The target is an endonuclease/exonuclease/phosphatase domain-containing protein from Hibiscus trionum.

Target sequence: MRLLSWNVWGLGKPRTVGRLRDFLRDVNPSVVFLIETKLHTDEMMKVRKRCGFPNGVEVGSRGRSGGLCLGWRDGCQISLRSFSVRHIDFMVFDDGSGRGGVALVFIELRRNKIGGHRGTCYDS

Starting nanobody sequence: DVQLQESGGGLVQAGGSLRLSCAASGSTSSIFLMGWWRQAPGKEREFVARILKNGITELADSVKGRFTISIDSAENTLALQMNRLKPEDTAVYYCFAQTSRQYWGQGTQVTVSS

All structures and binding outcomes described here are computed predictions, and none has been tested by experiment.

## Step 1: I56S/F96Y

The double mutation I56S/F96Y comes out ahead of the starting nanobody in the prediction and becomes the incumbent. The starting design cannot be placed reliably on the target, whereas the variant can. Yet S56, in CDR2, makes no lasting contact, and Y96, in CDR3, only grazes target G56, so the contacts do not explain the gain.

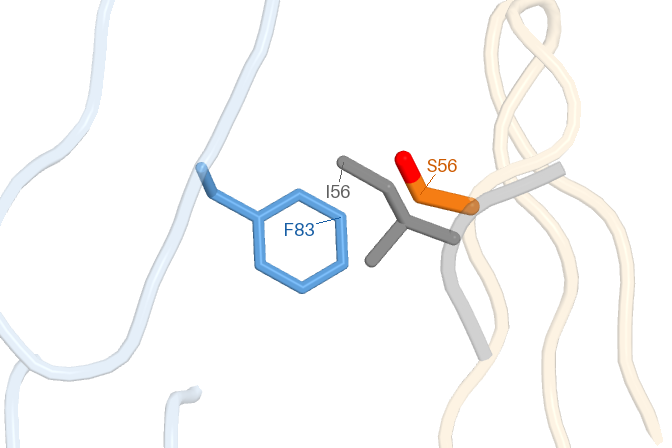
I56S near target F83, with the old side chain in gray, the new one in orange and the target in blue. The close-ups each come from a single predicted structure, whose polar contacts are dashed; the text goes by what most predictions agree on, which may be fewer bonds.

## Step 2: F32M/Q102E

F32M/Q102E is predicted to boost binding, and both mutations are kept. In CDR1, the flexible methionine retains the phenylalanine's packing against target W72, S79 and L80 and also reaches V57 and I78. In CDR3, glutamate turns a hydrogen bond with target K49 into a salt bridge. Either change could help, although the pose also shifts, breaking the salt bridge between binder E44 and target K46.

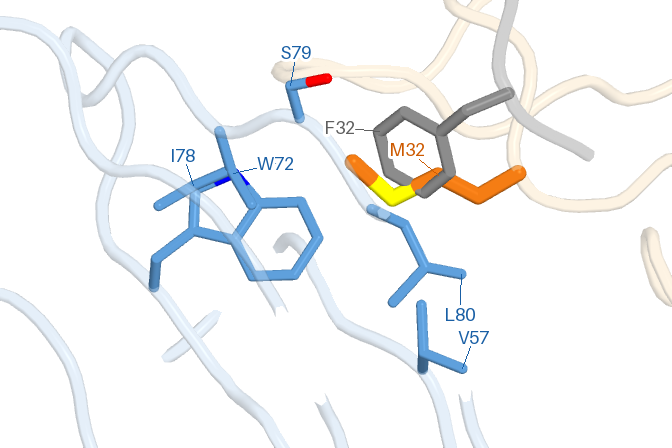
F32M among target V57, W72, I78, S79 and L80.

## Step 3: R50Y

With R50Y, predicted binding is far weaker, and the incumbent stands. The CDR2 arginine rests against target T41 and holds target E58 through a salt bridge and a hydrogen bond to its backbone. The variant has no dependable pose, perhaps because the large, rigid tyrosine ring does not fit here.

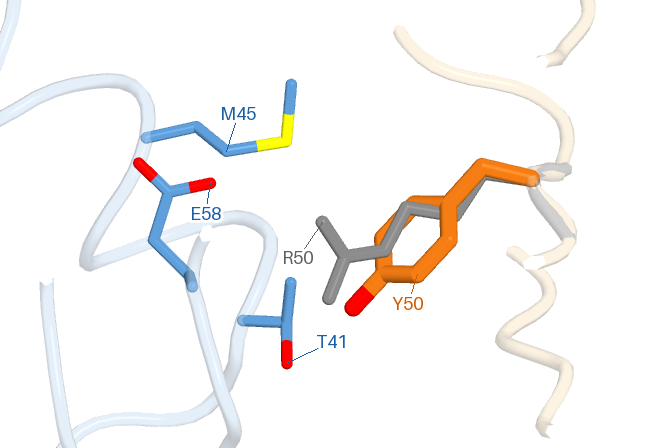
R50Y laid onto the earlier pose, beside target T41, M45 and E58.

## Step 4: R50H

R50H scores above the incumbent and replaces it. Histidine gives up the salt bridge to target E58 and the contact with T41, but keeps the backbone hydrogen bond and meets target F83. As the pose shifts, framework residues W37 and F47 settle against target D42 and T41, and binder E44 regains target K46. A compact polar ring appears to suit this site better than a long, charged side chain.

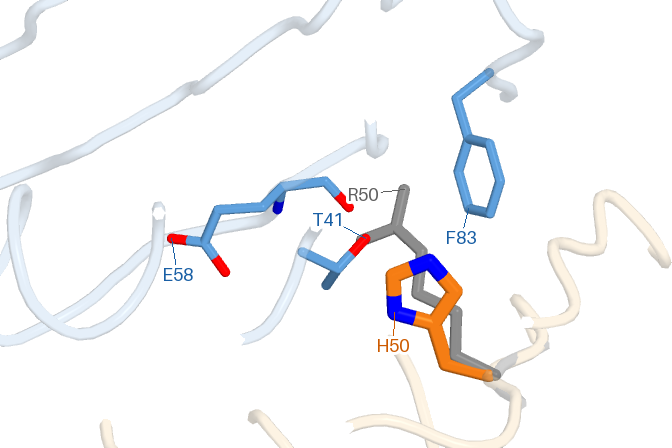
R50H with target T41, E58 and F83, the old binder laid onto the new pose.

## Step 5: M32Y/L52T

M32Y/L52T falls far behind in the prediction and is discarded. In the incumbent, M32 lies against target W72, S79 and L80, while L52 covers target L80, S82 and F83. No reliable placement emerges for the variant. Tyrosine may crowd the first patch, or threonine may leave the second underfilled.

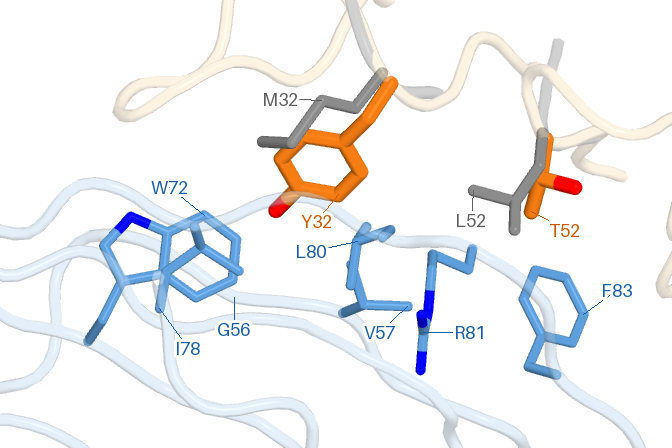
M32Y/L52T laid onto the earlier pose, with target residues including W72, L80 and F83.

## Step 6: Y96E/S100V

Y96E/S100V is predicted to diminish binding sharply, so the incumbent is unchanged. Binder Y96 leans on target M45, and S100 forms a backbone hydrogen bond with target N55; after the mutations, the pose is uncertain. A carboxylate beside the nonpolar methionine is a plausible cause, though the branched valine might also distort CDR3.

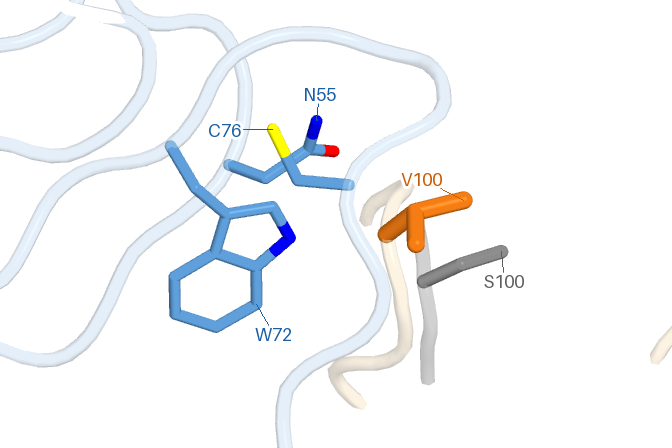
S100V laid onto the earlier pose, near target N55, W72 and C76.

## Step 7: S56A/E102D

The S56A/E102D variant scores below the incumbent and is dropped. By now, S56 touches target S82 and F83 and hydrogen-bonds to the F83 backbone. Alanine, lacking the hydroxyl, only brushes F83, and binder H50 loses its bond to target E58. Since D102 still pairs with target K49, the serine seems the likelier loss.

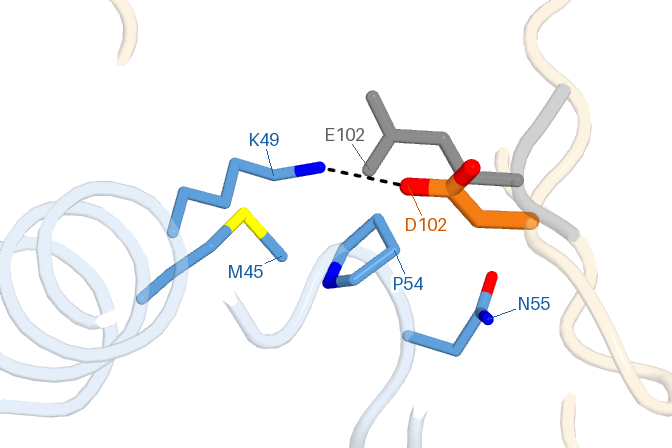
E102D with target M45, K49, P54 and N55.

## Step 8: M32Y/R101F

Predicted binding is much weaker for M32Y/R101F, and neither mutation is kept. M32 sits on the patch around target W72 and L80, whereas R101 scarcely reaches target N55. Both designs containing Y32 lack a credible pose, which casts suspicion on the tyrosine without isolating it.

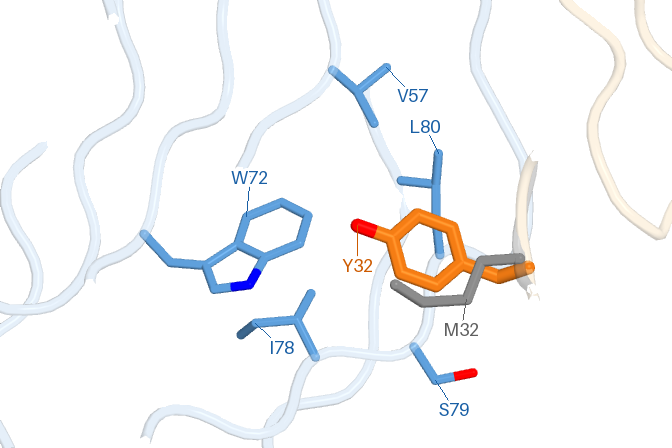
M32Y beside target V57, W72, I78, S79 and L80.

## Step 9: H50R/S100N

H50R/S100N is predicted to bind more weakly and is set aside. N100 adds hydrogen bonds to target W72, Q77 and I78. However, the restored arginine lacks histidine's contact with target F83, binder L52 and S56 leave target S82, and S56 loses its bond to F83. The gains in CDR3 apparently fail to offset a loosened CDR2.

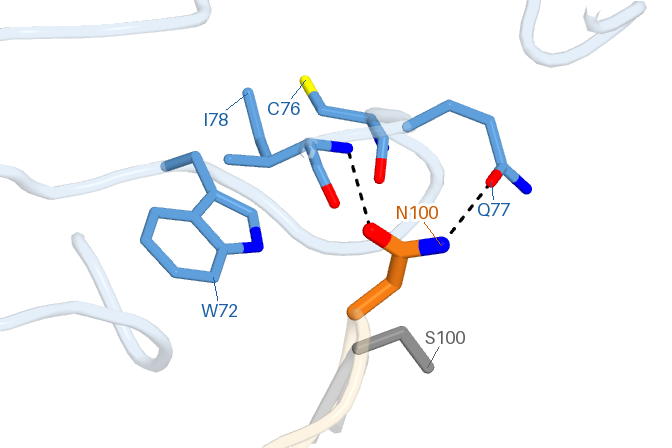
S100N with target W72, C76, Q77 and I78.

## Step 10: L52T/E58H

L52T/E58H scores far below the incumbent, which stays in place. Histidine reproduces the glutamate's contacts with target T41, V59, G60 and F83, but threonine loses the leucine's hold on target L80 and S82. Binder H50 and S100 lose hydrogen bonds, and binder E46 approaches the like-charged target D42. Reduced nonpolar coverage at position 52 is a likely contributor.

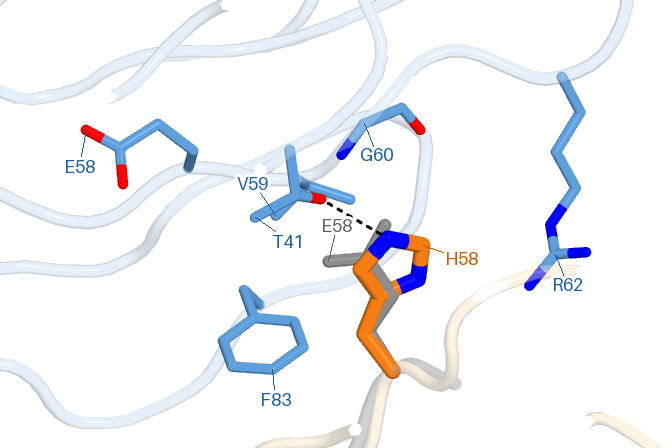
Binder mutation E58H with target residues including T41, V59, G60 and F83.

## Step 11: L52I/T99Y

The L52I/T99Y variant is predicted to bind more tightly and becomes the incumbent. Isoleucine preserves the leucine's packing against target L80, S82 and F83 and adds R81, while position 99 skims target W72 both before and after. A closer fit of isoleucine along this strand may explain the gain, but the two effects are not separated.

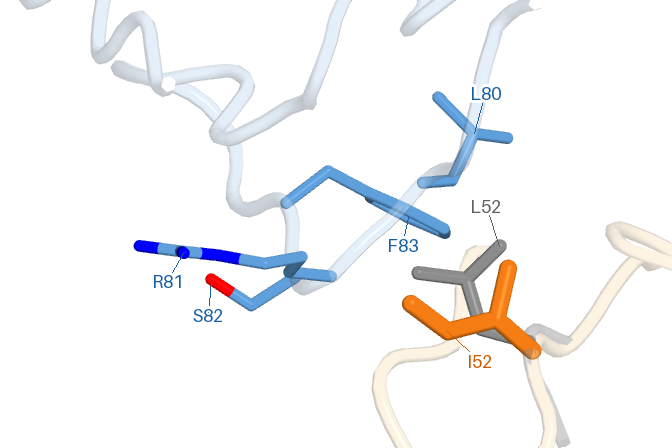
L52I against target L80, R81, S82 and F83.

## Step 12: S56F

S56F comes out behind in the prediction and is not retained. Phenylalanine spreads over target V59, F83, S84 and V85, but cannot make the serine's hydrogen bond to the F83 backbone. Binder H50 also loses its bond to target E58, and I52 parts from target S82. The added bulk seems to cost more in neighbouring interactions than it earns in packing.

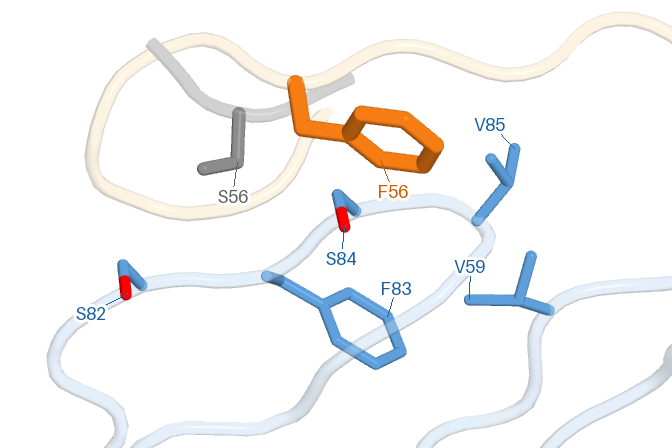
S56F among target V59, S82, F83, S84 and V85.

## Step 13: Y99G

Predicted binding is stronger with Y99G, which is carried forward. The tyrosine hardly meets target W72, and glycine has no persistent contact, but binder L33 now reaches target L80. Removing a largely idle side chain may let the loops settle closer, an indirect effect that the contacts only suggest.

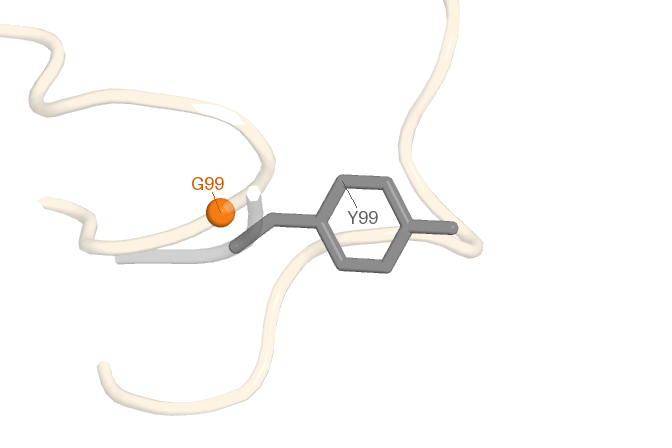
Y99G, with no target residue close enough to be drawn.

## Step 14: N54Q/R101K

N54Q/R101K scores about level with the incumbent, which is retained. The longer amide moves its hydrogen bond from the backbone of target R81 to that of L80, and its packing from S82 to R81, apparently an even exchange. Lysine at 101 remains as marginal to target N55 as arginine.

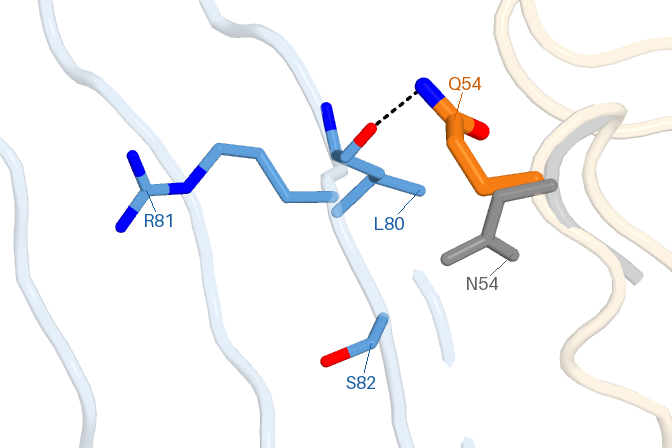
N54Q beside target L80, R81 and S82.

## Step 15: L33M/S56R

L33M/S56R is predicted to diminish binding greatly and is rejected. Leucine's packing against target V57 and L80 gives way to glancing contacts with G56 and V57. Arginine touches target F83 without the serine's hydrogen bond, and binder H50 and N54 lose their bonds to the target backbone. Both mutations may contribute.

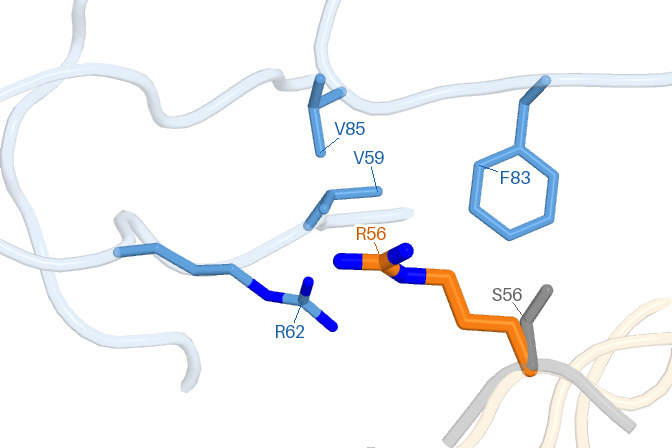
S56R with target V59, R62, F83 and V85, the old binder laid onto the new pose.

## Step 16: N54T/S56K

N54T/S56K scores below the incumbent and goes no further. Threonine keeps the bond to the backbone of target R81, though not the contact with S82. Lysine still lies against target S82 and F83, but the hydrogen bonds from binder positions 56 and 50 both vanish. This repeated pattern points toward the loss of serine.

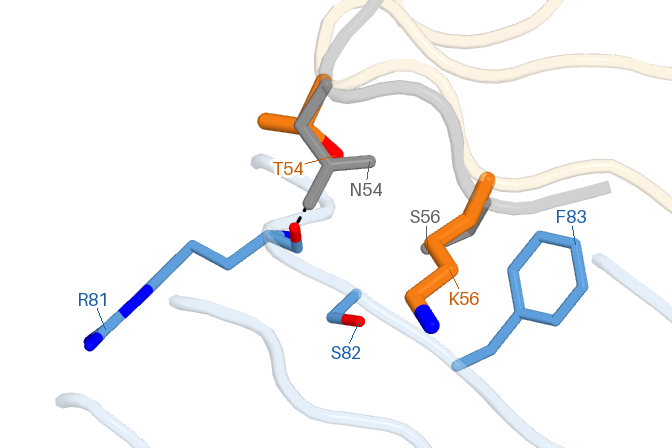
N54T/S56K with target R81, S82 and F83.

## Step 17: E58Y/Y96F

The prediction puts E58Y/Y96F far behind, leaving the incumbent as it is. Binder Y58 packs more broadly than glutamate, across target V59, G60 and F83, but forfeits the hydrogen bond to T41. F96 still meets target M45. Binder H50 again loses its backbone bond, so disrupted polar contacts may be responsible, despite a new salt bridge from E102 to target R48.

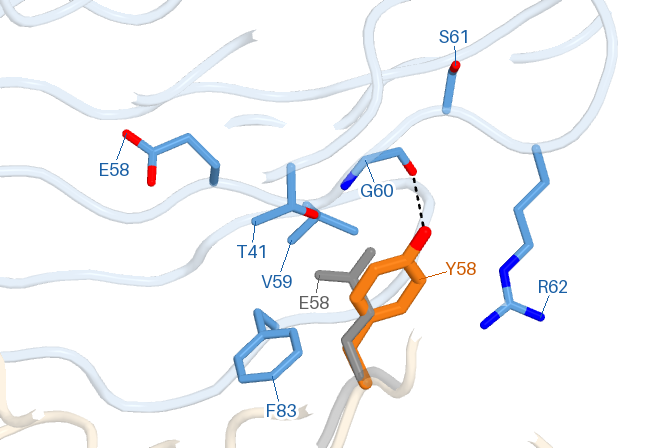
Binder mutation E58Y with target residues including T41, V59, G60 and F83.

## Step 18: I52L/E102D

I52L/E102D is predicted to bind far more weakly and is not adopted. I52 covers target L80, S82 and F83, and E102 pairs with target K49, but the variant cannot be positioned with confidence. Both replacements occur in earlier designs with defined poses, so the contacts do not account for so large a drop.

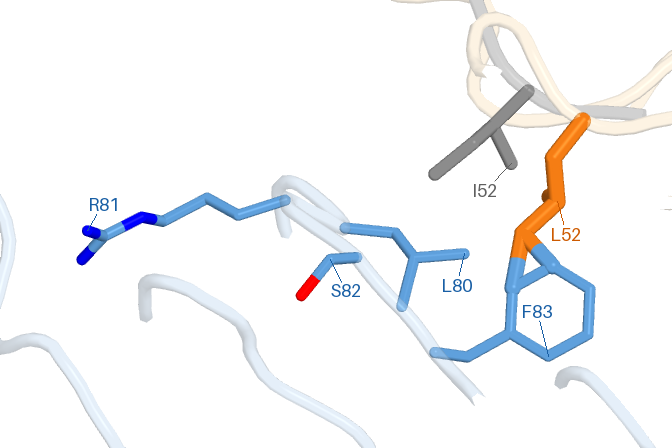
I52L beside target L80, R81, S82 and F83.

## Step 19: L33Y/N54Q

L33Y/N54Q leaves predicted binding essentially unchanged, and the incumbent remains. Tyrosine keeps the leucine's contacts with target V57 and L80 and adds a hydrogen bond to the G56 backbone, while position 54 lets go of target R81 and S82. The gain and the loss may cancel.

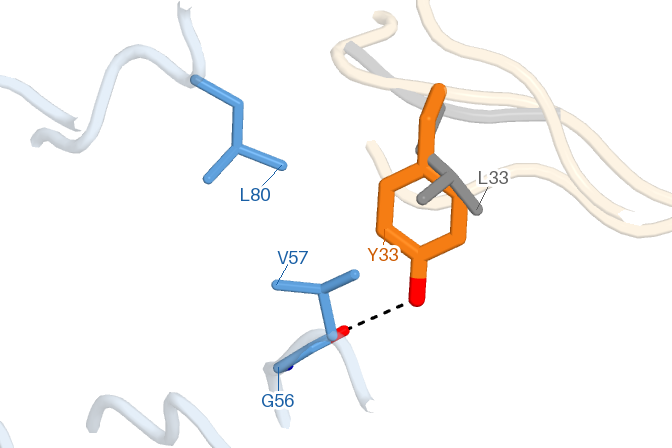
L33Y with target G56, V57 and L80.

## What the predictions favor

The best design is the incumbent from step 13, carrying F32M/R50H/L52I/I56S/F96Y/T99G/Q102E. It scores far above the starting nanobody, and its interface is modelled with confidence.

Final sequence: DVQLQESGGGLVQAGGSLRLSCAASGSTSSIMLMGWWRQAPGKEREFVAHIIKNGSTELADSVKGRFTISIDSAENTLALQMNRLKPEDTAVYYCYAQGSREYWGQGTQVTVSS

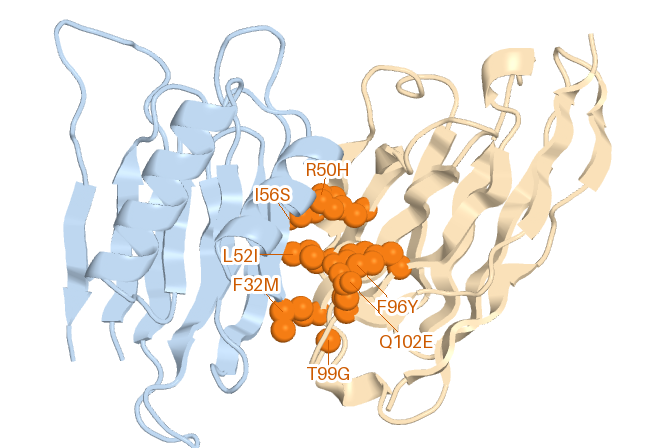
The whole final complex, with the target in pale blue, the binder in pale orange and the side chains that differ from the start as orange spheres.

The predictions favor medium-sized nonpolar side chains over the target's strands: binder M32, L33 and I52 together cover target V57, W72, I78, L80 and F83. Around them, CDR2 supplies hydrogen bonds to the target backbone, from H50 to target E58, N54 to R81, S56 to F83 and binder E58 to G60. Histidine is preferred to arginine or tyrosine at 50, and position 56 appears to need a small hydroxyl-bearing side chain, since every design replacing its serine scores lower.

Against the target's helical residues, the favored design uses aromatic and acidic side chains. Binder W37, F47 and Y96 cover target T41, D42 and M45, while E44 and E102 pair with target K46 and K49. Nearby, binder Q98 hydrogen-bonds to target N55 and G56, although neither it nor the framework is varied here. Glycine is favored over tyrosine at 99.

The predictions argue against bulk at binder position 56 and tyrosine at 50. On the less direct evidence of paired mutations, they also disfavor tyrosine at 32, threonine at 52, rings at 58, a negative charge at 96 and aspartate at 102. Extra contacts tend not to improve predicted binding when they come at the expense of the hydrogen bonds between CDR2 and the target backbone.